# Interface swaps in a minibinder against the ribonuclease P protein component

The target is the ribonuclease P protein component.

Target sequence: MNNKKHIRFSLNKTERLKSRKAINLLFEKGKSLSQYPIKVIWLPQAPEKGLQAGFTVSSRHFKKATHRNRVKRLLRETYRLQKNELKLALQQEGNGLFLFFIYQGVDMPGFAVLYPVMGQLLNRLQKKMHENHQ

Starting binder sequence: NIKKETLKKMRSILKEYKKWLLEQADWELQDVEDPESEEGEEEMKENDEYIDLAIDTKTIIEMIEEELAQ

All structures and outcomes here come from comparing computer predictions, not from measurement.

## 1. p.Ala25Met + p.Asp52Asn

Against the starting binder, the initial reference, p.Ala25Met + p.Asp52Asn is expected to hurt greatly. In the reference, loop residue Ala25 hydrogen-bonds through its backbone to target Arg20, while Asp52 in helix 3 bonds to target Ser58 and Ser59. Removing a negative charge may weaken attraction to this basic target, but the variant has no reliable modelled placement to confirm that.

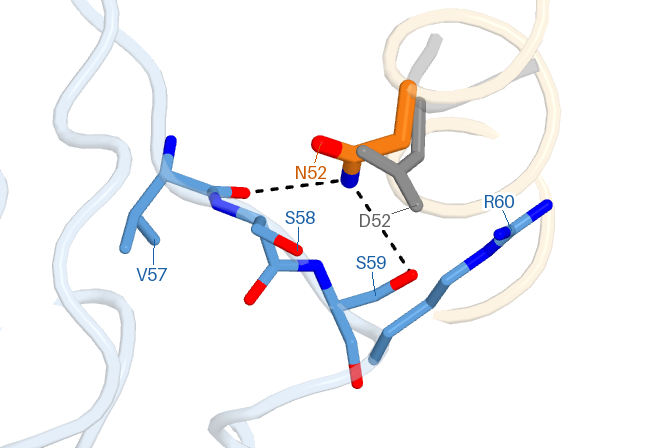
The p.Asp52Asn swap beside target Ser58, Ser59 and Arg60, with the old side chain gray, the new one orange and target residues blue. Each close-up shows one of several predicted models, with close polar atoms joined by dashes; the text counts only contacts that most of the models share.

## 2. p.Asp26Leu + p.Asp48Phe

The pair p.Asp26Leu + p.Asp48Phe is expected to hurt severely. Binder loop residue Asp26 only grazes target Arg20, whereas Asp48 in helix 3 lies against target Arg68 and forms a salt bridge with it. Phenylalanine cannot replace that charge pairing, a plausible cause, although the resulting complex is too uncertain to inspect.

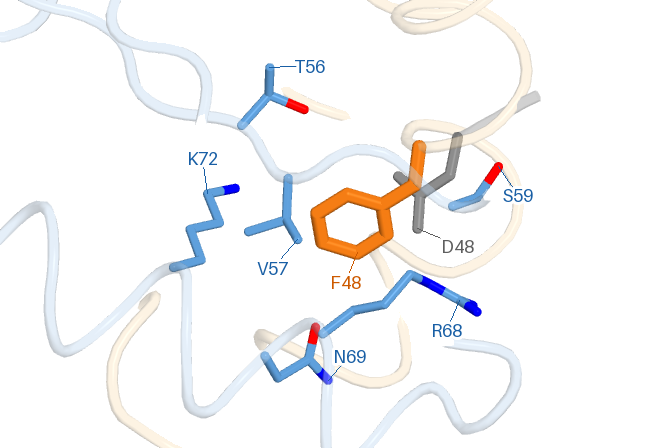
The p.Asp48Phe swap near target Arg68, Asn69 and Lys72.

## 3. p.Met44Lys + p.Asp52Tyr

Combining p.Met44Lys + p.Asp52Tyr is expected to hurt. In the reference's helix 3, Met44 rests on target Ala65 and Asp52 engages target Ser58 and Ser59. Both swaps make the binder less negative, which may suit this basic surface poorly; the new contacts cannot be assigned with confidence.

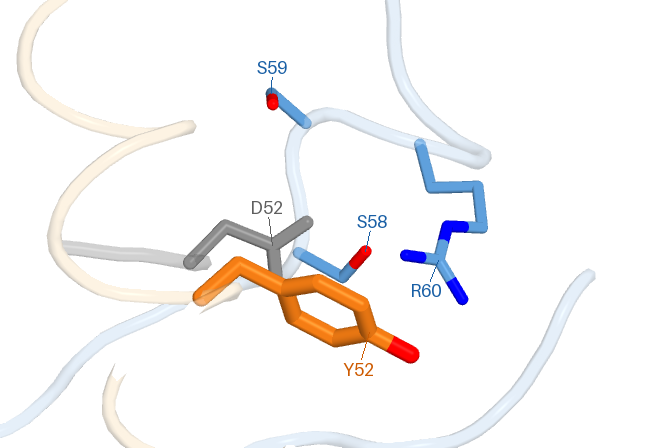
Target Ser58, Ser59 and Arg60 around the binder's p.Asp52Tyr swap.

## 4. p.Lys18Met + p.Gln30His

The variant p.Lys18Met + p.Gln30His is expected to help greatly and becomes the reference. In helix 1, binder Met18 still packs against target Phe27, though the lysine's hydrogen bond to that residue's backbone is gone. In helix 2, Gln30 only skims the target, whereas His30 sits against target Thr56, hydrogen-bonds to it and adds a backbone hydrogen bond with target Lys72.

Elsewhere, binder Glu62 gains a salt bridge to target Lys39, and binder Asp31 loses one to target Arg16. The compact, polar histidine ring plausibly supplies a new anchor, but neither swap is tested alone.

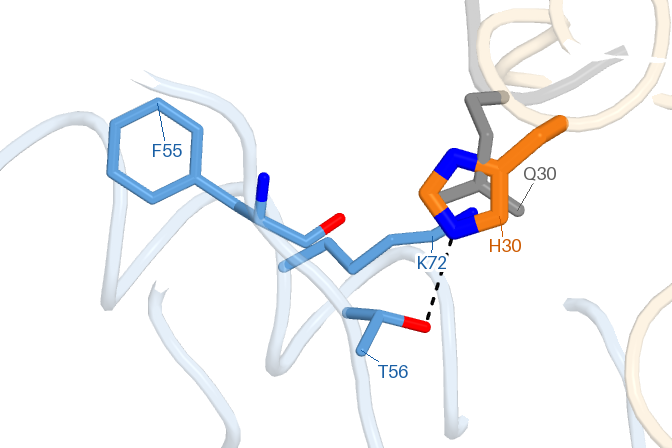
The p.Gln30His swap with target Phe55, Thr56 and Lys72.

## 5. p.Ile55Leu + p.Glu62Lys

Introducing p.Ile55Leu + p.Glu62Lys into helix 3 is expected to hurt badly. Reference Ile55 fits against target Phe27 and Ile102, while Glu62 hydrogen-bonds to target Ser32 and pairs with target Lys39. No dependable arrangement emerges for the variant. Charge reversal could repel that lysine, and altered branching could spoil the hydrophobic fit.

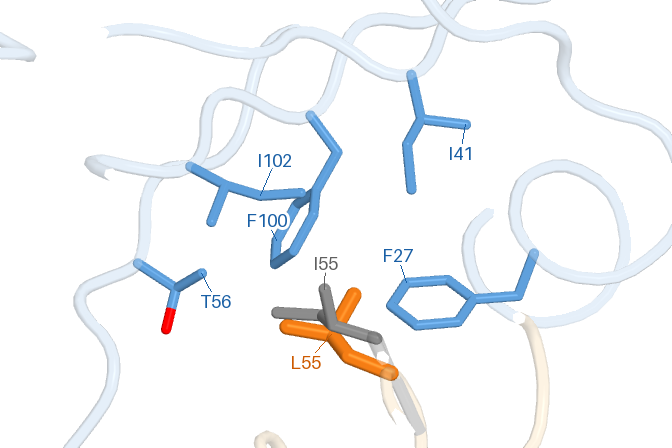
The p.Ile55Leu swap among target Phe27, Phe100 and Ile102.

## 6. p.Leu22Tyr + p.Lys58Ser

Together, p.Leu22Tyr + p.Lys58Ser are expected to hurt substantially. Binder Leu22 in helix 1 contacts target Asn24 and Phe27. Binder Lys58 in helix 3 lies along target Phe27 and Ile41 and hydrogen-bonds to the target backbone at Phe27 and Gly30. Serine probably lacks the necessary reach, and tyrosine may crowd its site, but the variant's placement is unresolved.

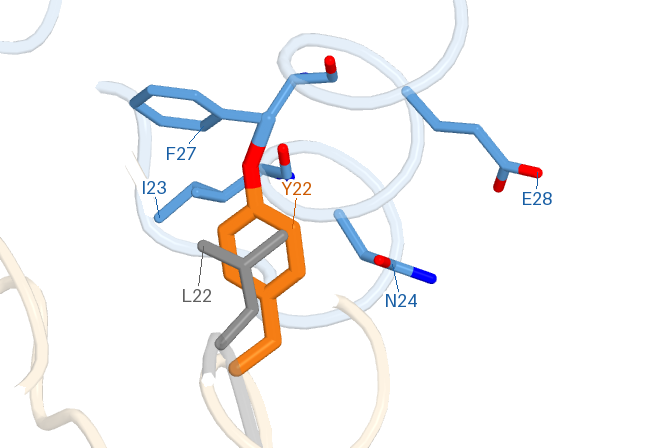
The p.Leu22Tyr swap next to target Asn24, Phe27 and Glu28.

## 7. p.Asp31Glu + p.Ile51Val

Little change is expected from p.Asp31Glu + p.Ile51Val, and the reference stands. In helix 2, Asp31's salt bridge with target Lys18 gives way to faint contacts between Glu31 and target Arg16 and Arg76. Binder position 51 in helix 3 only brushes target Thr56 with either side chain. That salt bridge therefore appears dispensable here.

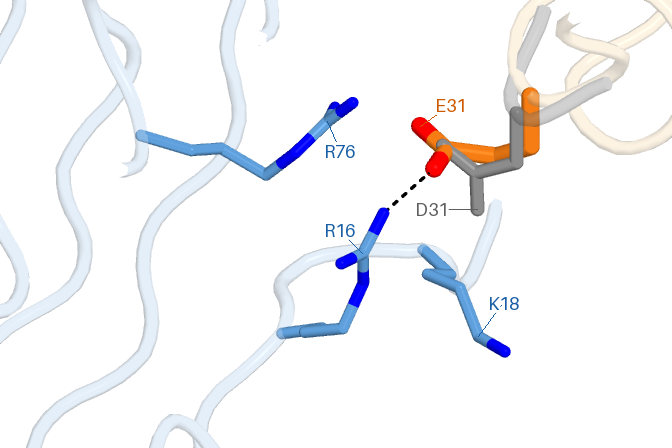
Target Arg16, Lys18 and Arg76 around the binder's p.Asp31Glu swap.

## 8. p.Ile51Leu + p.Asp52Asn

The swaps p.Ile51Leu + p.Asp52Asn are expected to hurt greatly. Binder Leu51 gains packing against target Phe27, Thr56 and Phe100, and Asn52 preserves the contacts with target Ser58 and Ser59. Although salt bridges form elsewhere, binder His30 loses its hold on target Thr56 and Lys72. Leucine may compete with the histidine for space, though the charge lost at position 52 could also matter.

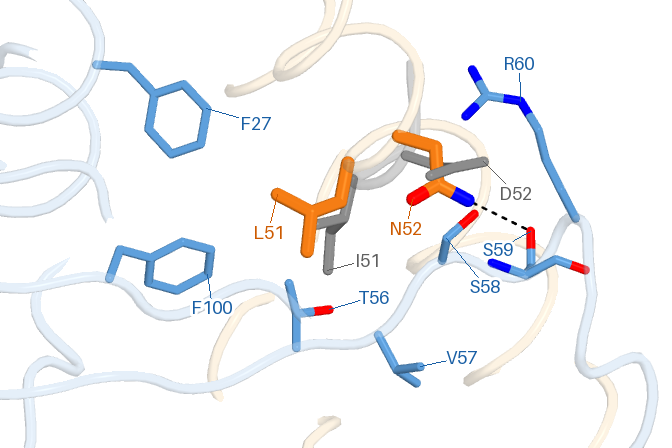
The p.Ile51Leu + p.Asp52Asn swaps with target Phe27, Thr56, Ser58, Ser59 and Phe100.

## 9. p.Asp26Asn + p.Asp52Asn

Making p.Asp26Asn + p.Asp52Asn is expected to hurt. Binder Asn52 again keeps its contacts with target Ser58 and Ser59, but position 26 loses its marginal contact with target Arg20, and neighbouring binder Trp27 stops packing on that arginine. Both swaps preserve shape while removing charge, which suggests an electrostatic cost.

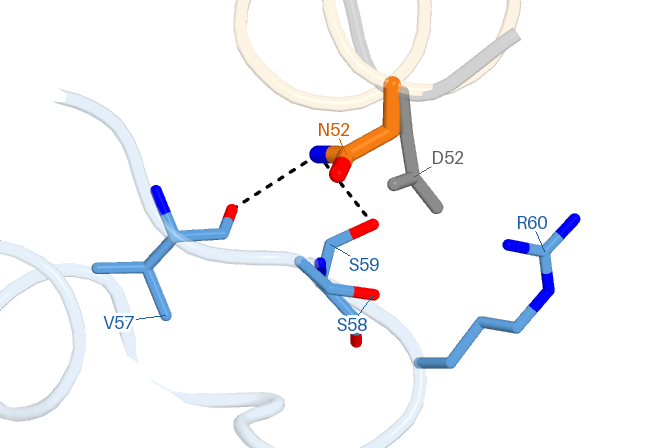
The p.Asp52Asn swap alongside target Val57 through Arg60.

## 10. p.Asp52Tyr + p.Asp56Tyr

In helix 3, p.Asp52Tyr + p.Asp56Tyr is expected to hurt. Binder Tyr52 packs against target Ser58 and Arg60 and hydrogen-bonds to Arg60 instead of Ser59. Binder Asp56's salt bridge to that arginine disappears, and Tyr56 finds no lasting partner. Binder His30 also loses its hydrogen bond to target Thr56. New contacts from the binder's loop, including Pro35 against target Asn69 and Arg73, apparently do not compensate.

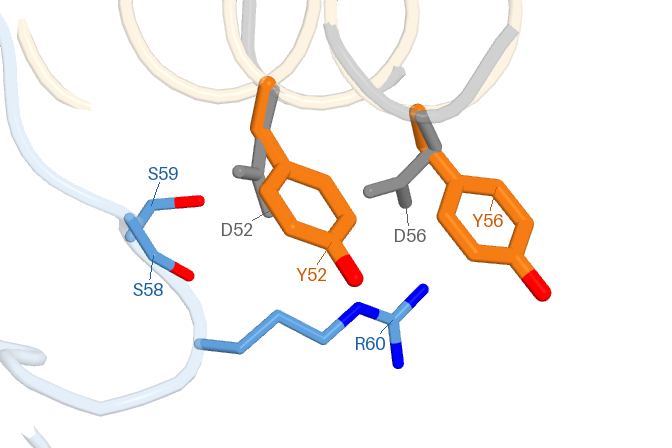
The p.Asp52Tyr + p.Asp56Tyr swaps beside target Ser58, Ser59 and Arg60.

## 11. p.Asp26Glu + p.Glu49Tyr

The combination p.Asp26Glu + p.Glu49Tyr is expected to hurt severely. Binder position 26 loses its light contact with target Arg20, while position 49 in helix 3 grazes target Ser59 before and after. These small local changes do not explain the outcome. The accompanying loss of binder His30's contacts with target Thr56 and Lys72 may contribute.

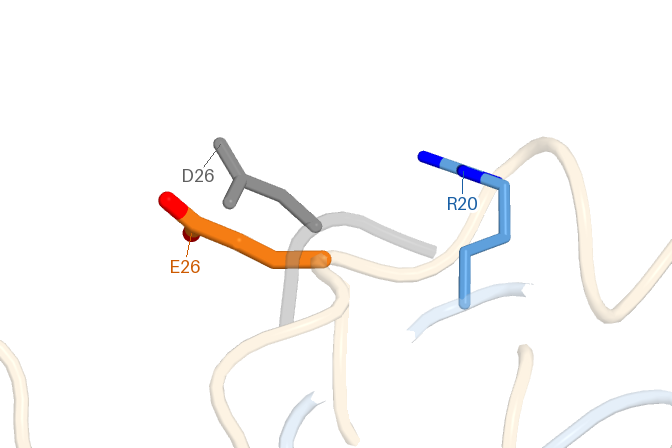
The p.Asp26Glu swap and target Arg20.

## 12. p.Glu33His + p.Lys45Tyr

The variant p.Glu33His + p.Lys45Tyr is expected to hurt. Binder loop residue Glu33 makes a backbone hydrogen bond with target Asn69, lies against target Arg73 and pairs with target Arg76; His33 sustains none of this. In helix 3, Tyr45 skims target Ala65 and Asn69 instead of Arg68. The binder shifts, separating His30 from target Thr56, perhaps because the loop has lost its acidic tether.

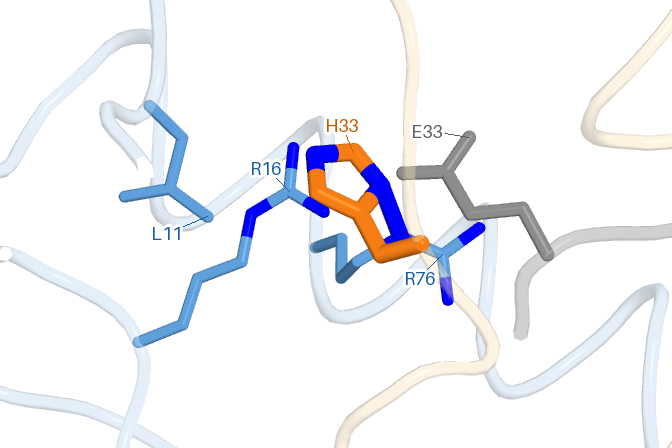
The p.Glu33His swap near target Leu11, Arg16 and Arg76, with the old binder superimposed on the new pose.

## 13. p.Asp26Leu + p.Ala54Trp

Pairing p.Asp26Leu + p.Ala54Trp is expected to hurt badly. Reference Asp26 lightly touches target Arg20, as Ala54 in helix 3 does target Phe27. Tryptophan may be too large for that space, and another acid is lost, but no trustworthy complex is available to distinguish these explanations.

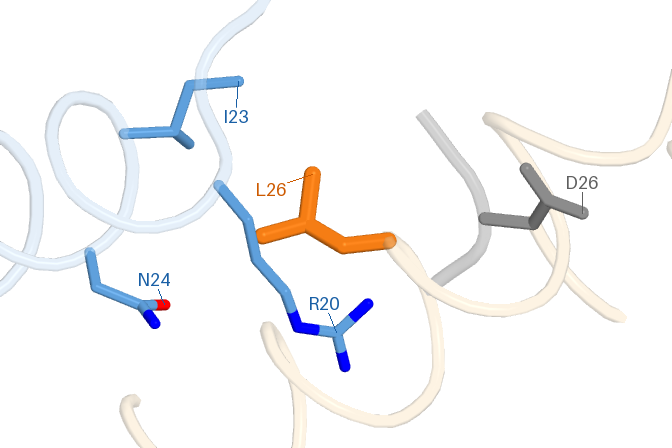
The p.Asp26Leu swap near target Arg20, Ile23 and Asn24.

## 14. p.Met44Tyr + p.Lys58Val

The swaps p.Met44Tyr + p.Lys58Val are expected to hurt greatly. Binder Tyr44 fails to keep methionine's contact with target Ala65. Binder Val58 still meets target Phe27 but loses target Ile41 and the hydrogen bonds to the target backbone. As in variant 6, a short side chain seems unable to replace lysine's long stem and terminal amine.

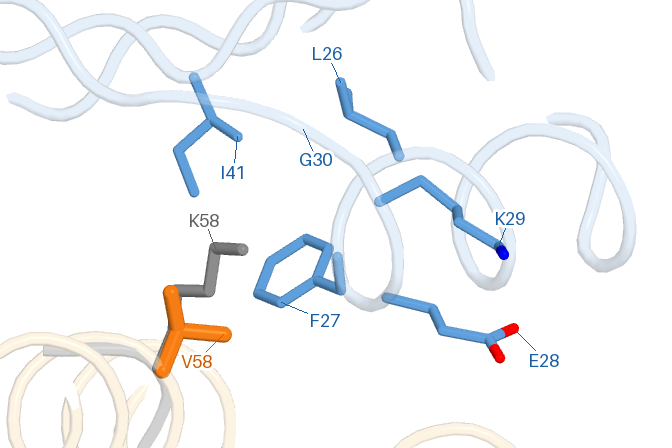
The p.Lys58Val swap with target Phe27, Gly30 and Ile41.

## 15. p.Ala54Ile + p.Thr59Ser

A roughly neutral effect is expected from p.Ala54Ile + p.Thr59Ser, so neither swap is retained. Binder Ser59 keeps threonine's hydrogen bond to target Lys39, suggesting that a hydroxyl suffices. Binder Ile54 now packs against target Phe27, as does Trp27, while Met18 and Ile55 cease to. Packing around this ring seems to be redistributed without net benefit.

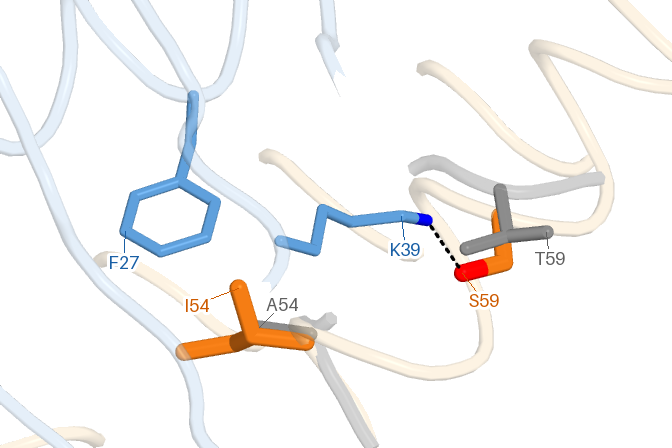
The p.Ala54Ile + p.Thr59Ser swaps beside target Phe27 and Lys39.

## 16. p.Ala25Val + p.Lys45Leu

Introducing p.Ala25Val + p.Lys45Leu is expected to help, and this variant becomes the reference. Binder Val25 retains the backbone hydrogen bond to target Arg20. Where Lys45 only brushes target Arg68, Leu45 packs against target Lys63. Binder Glu23 loses its backbone bond with target Arg20, and Glu62 its salt bridge with target Lys39. Trading a positive charge for nonpolar contact may suit this basic patch, although valine could share the credit.

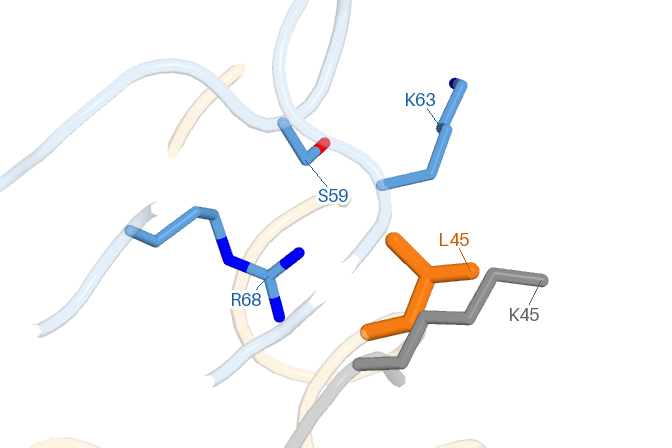
The p.Lys45Leu swap among target Ser59, Lys63 and Arg68.

## Final design and target preferences

The best design is variant 16, which carries p.Lys18Met + p.Ala25Val + p.Gln30His + p.Lys45Leu. Together these swaps are expected to help greatly relative to the start, and the interface is modelled with confidence.

Final binder sequence: NIKKETLKKMRSILKEYMKWLLEQVDWELHDVEDPESEEGEEEMLENDEYIDLAIDTKTIIEMIEEELAQ

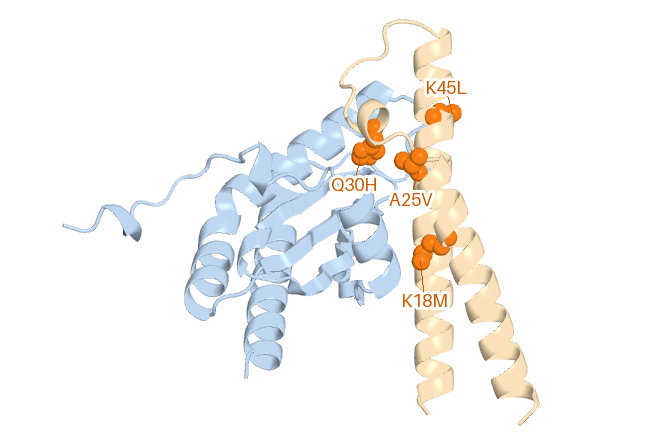
The whole final complex, with the target pale blue, the binder pale orange and side chains that differ from the start as orange spheres.

The predictions favor a hydrophobic centre bordered by acids, although paired swaps leave individual contributions inferred. Binder Met18, Leu22, Ala54 and Ile55 surround target Phe27, while Trp27 covers target Ile23 and Phe100. Binder position 58 appears to need lysine's reach to the target backbone, and position 30 favors histidine against target Thr56.

Around this centre, the predictions favor binder Glu33, Asp48 and Asp56 facing target arginines, and Asp52 and Glu62 bonding to target serines. Nonpolar binder Met44 and Leu45 suit the target's Lys63 to Ala65 stretch, and a small hydroxyl side chain serves at position 59.

They disfavor changes that remove those acids, shorten binder Lys58, dislodge His30 or put large aromatics at binder positions 22, 44, 48, 52 or 54. Extra packing alone does not ensure better predicted binding, particularly when existing polar contacts are lost.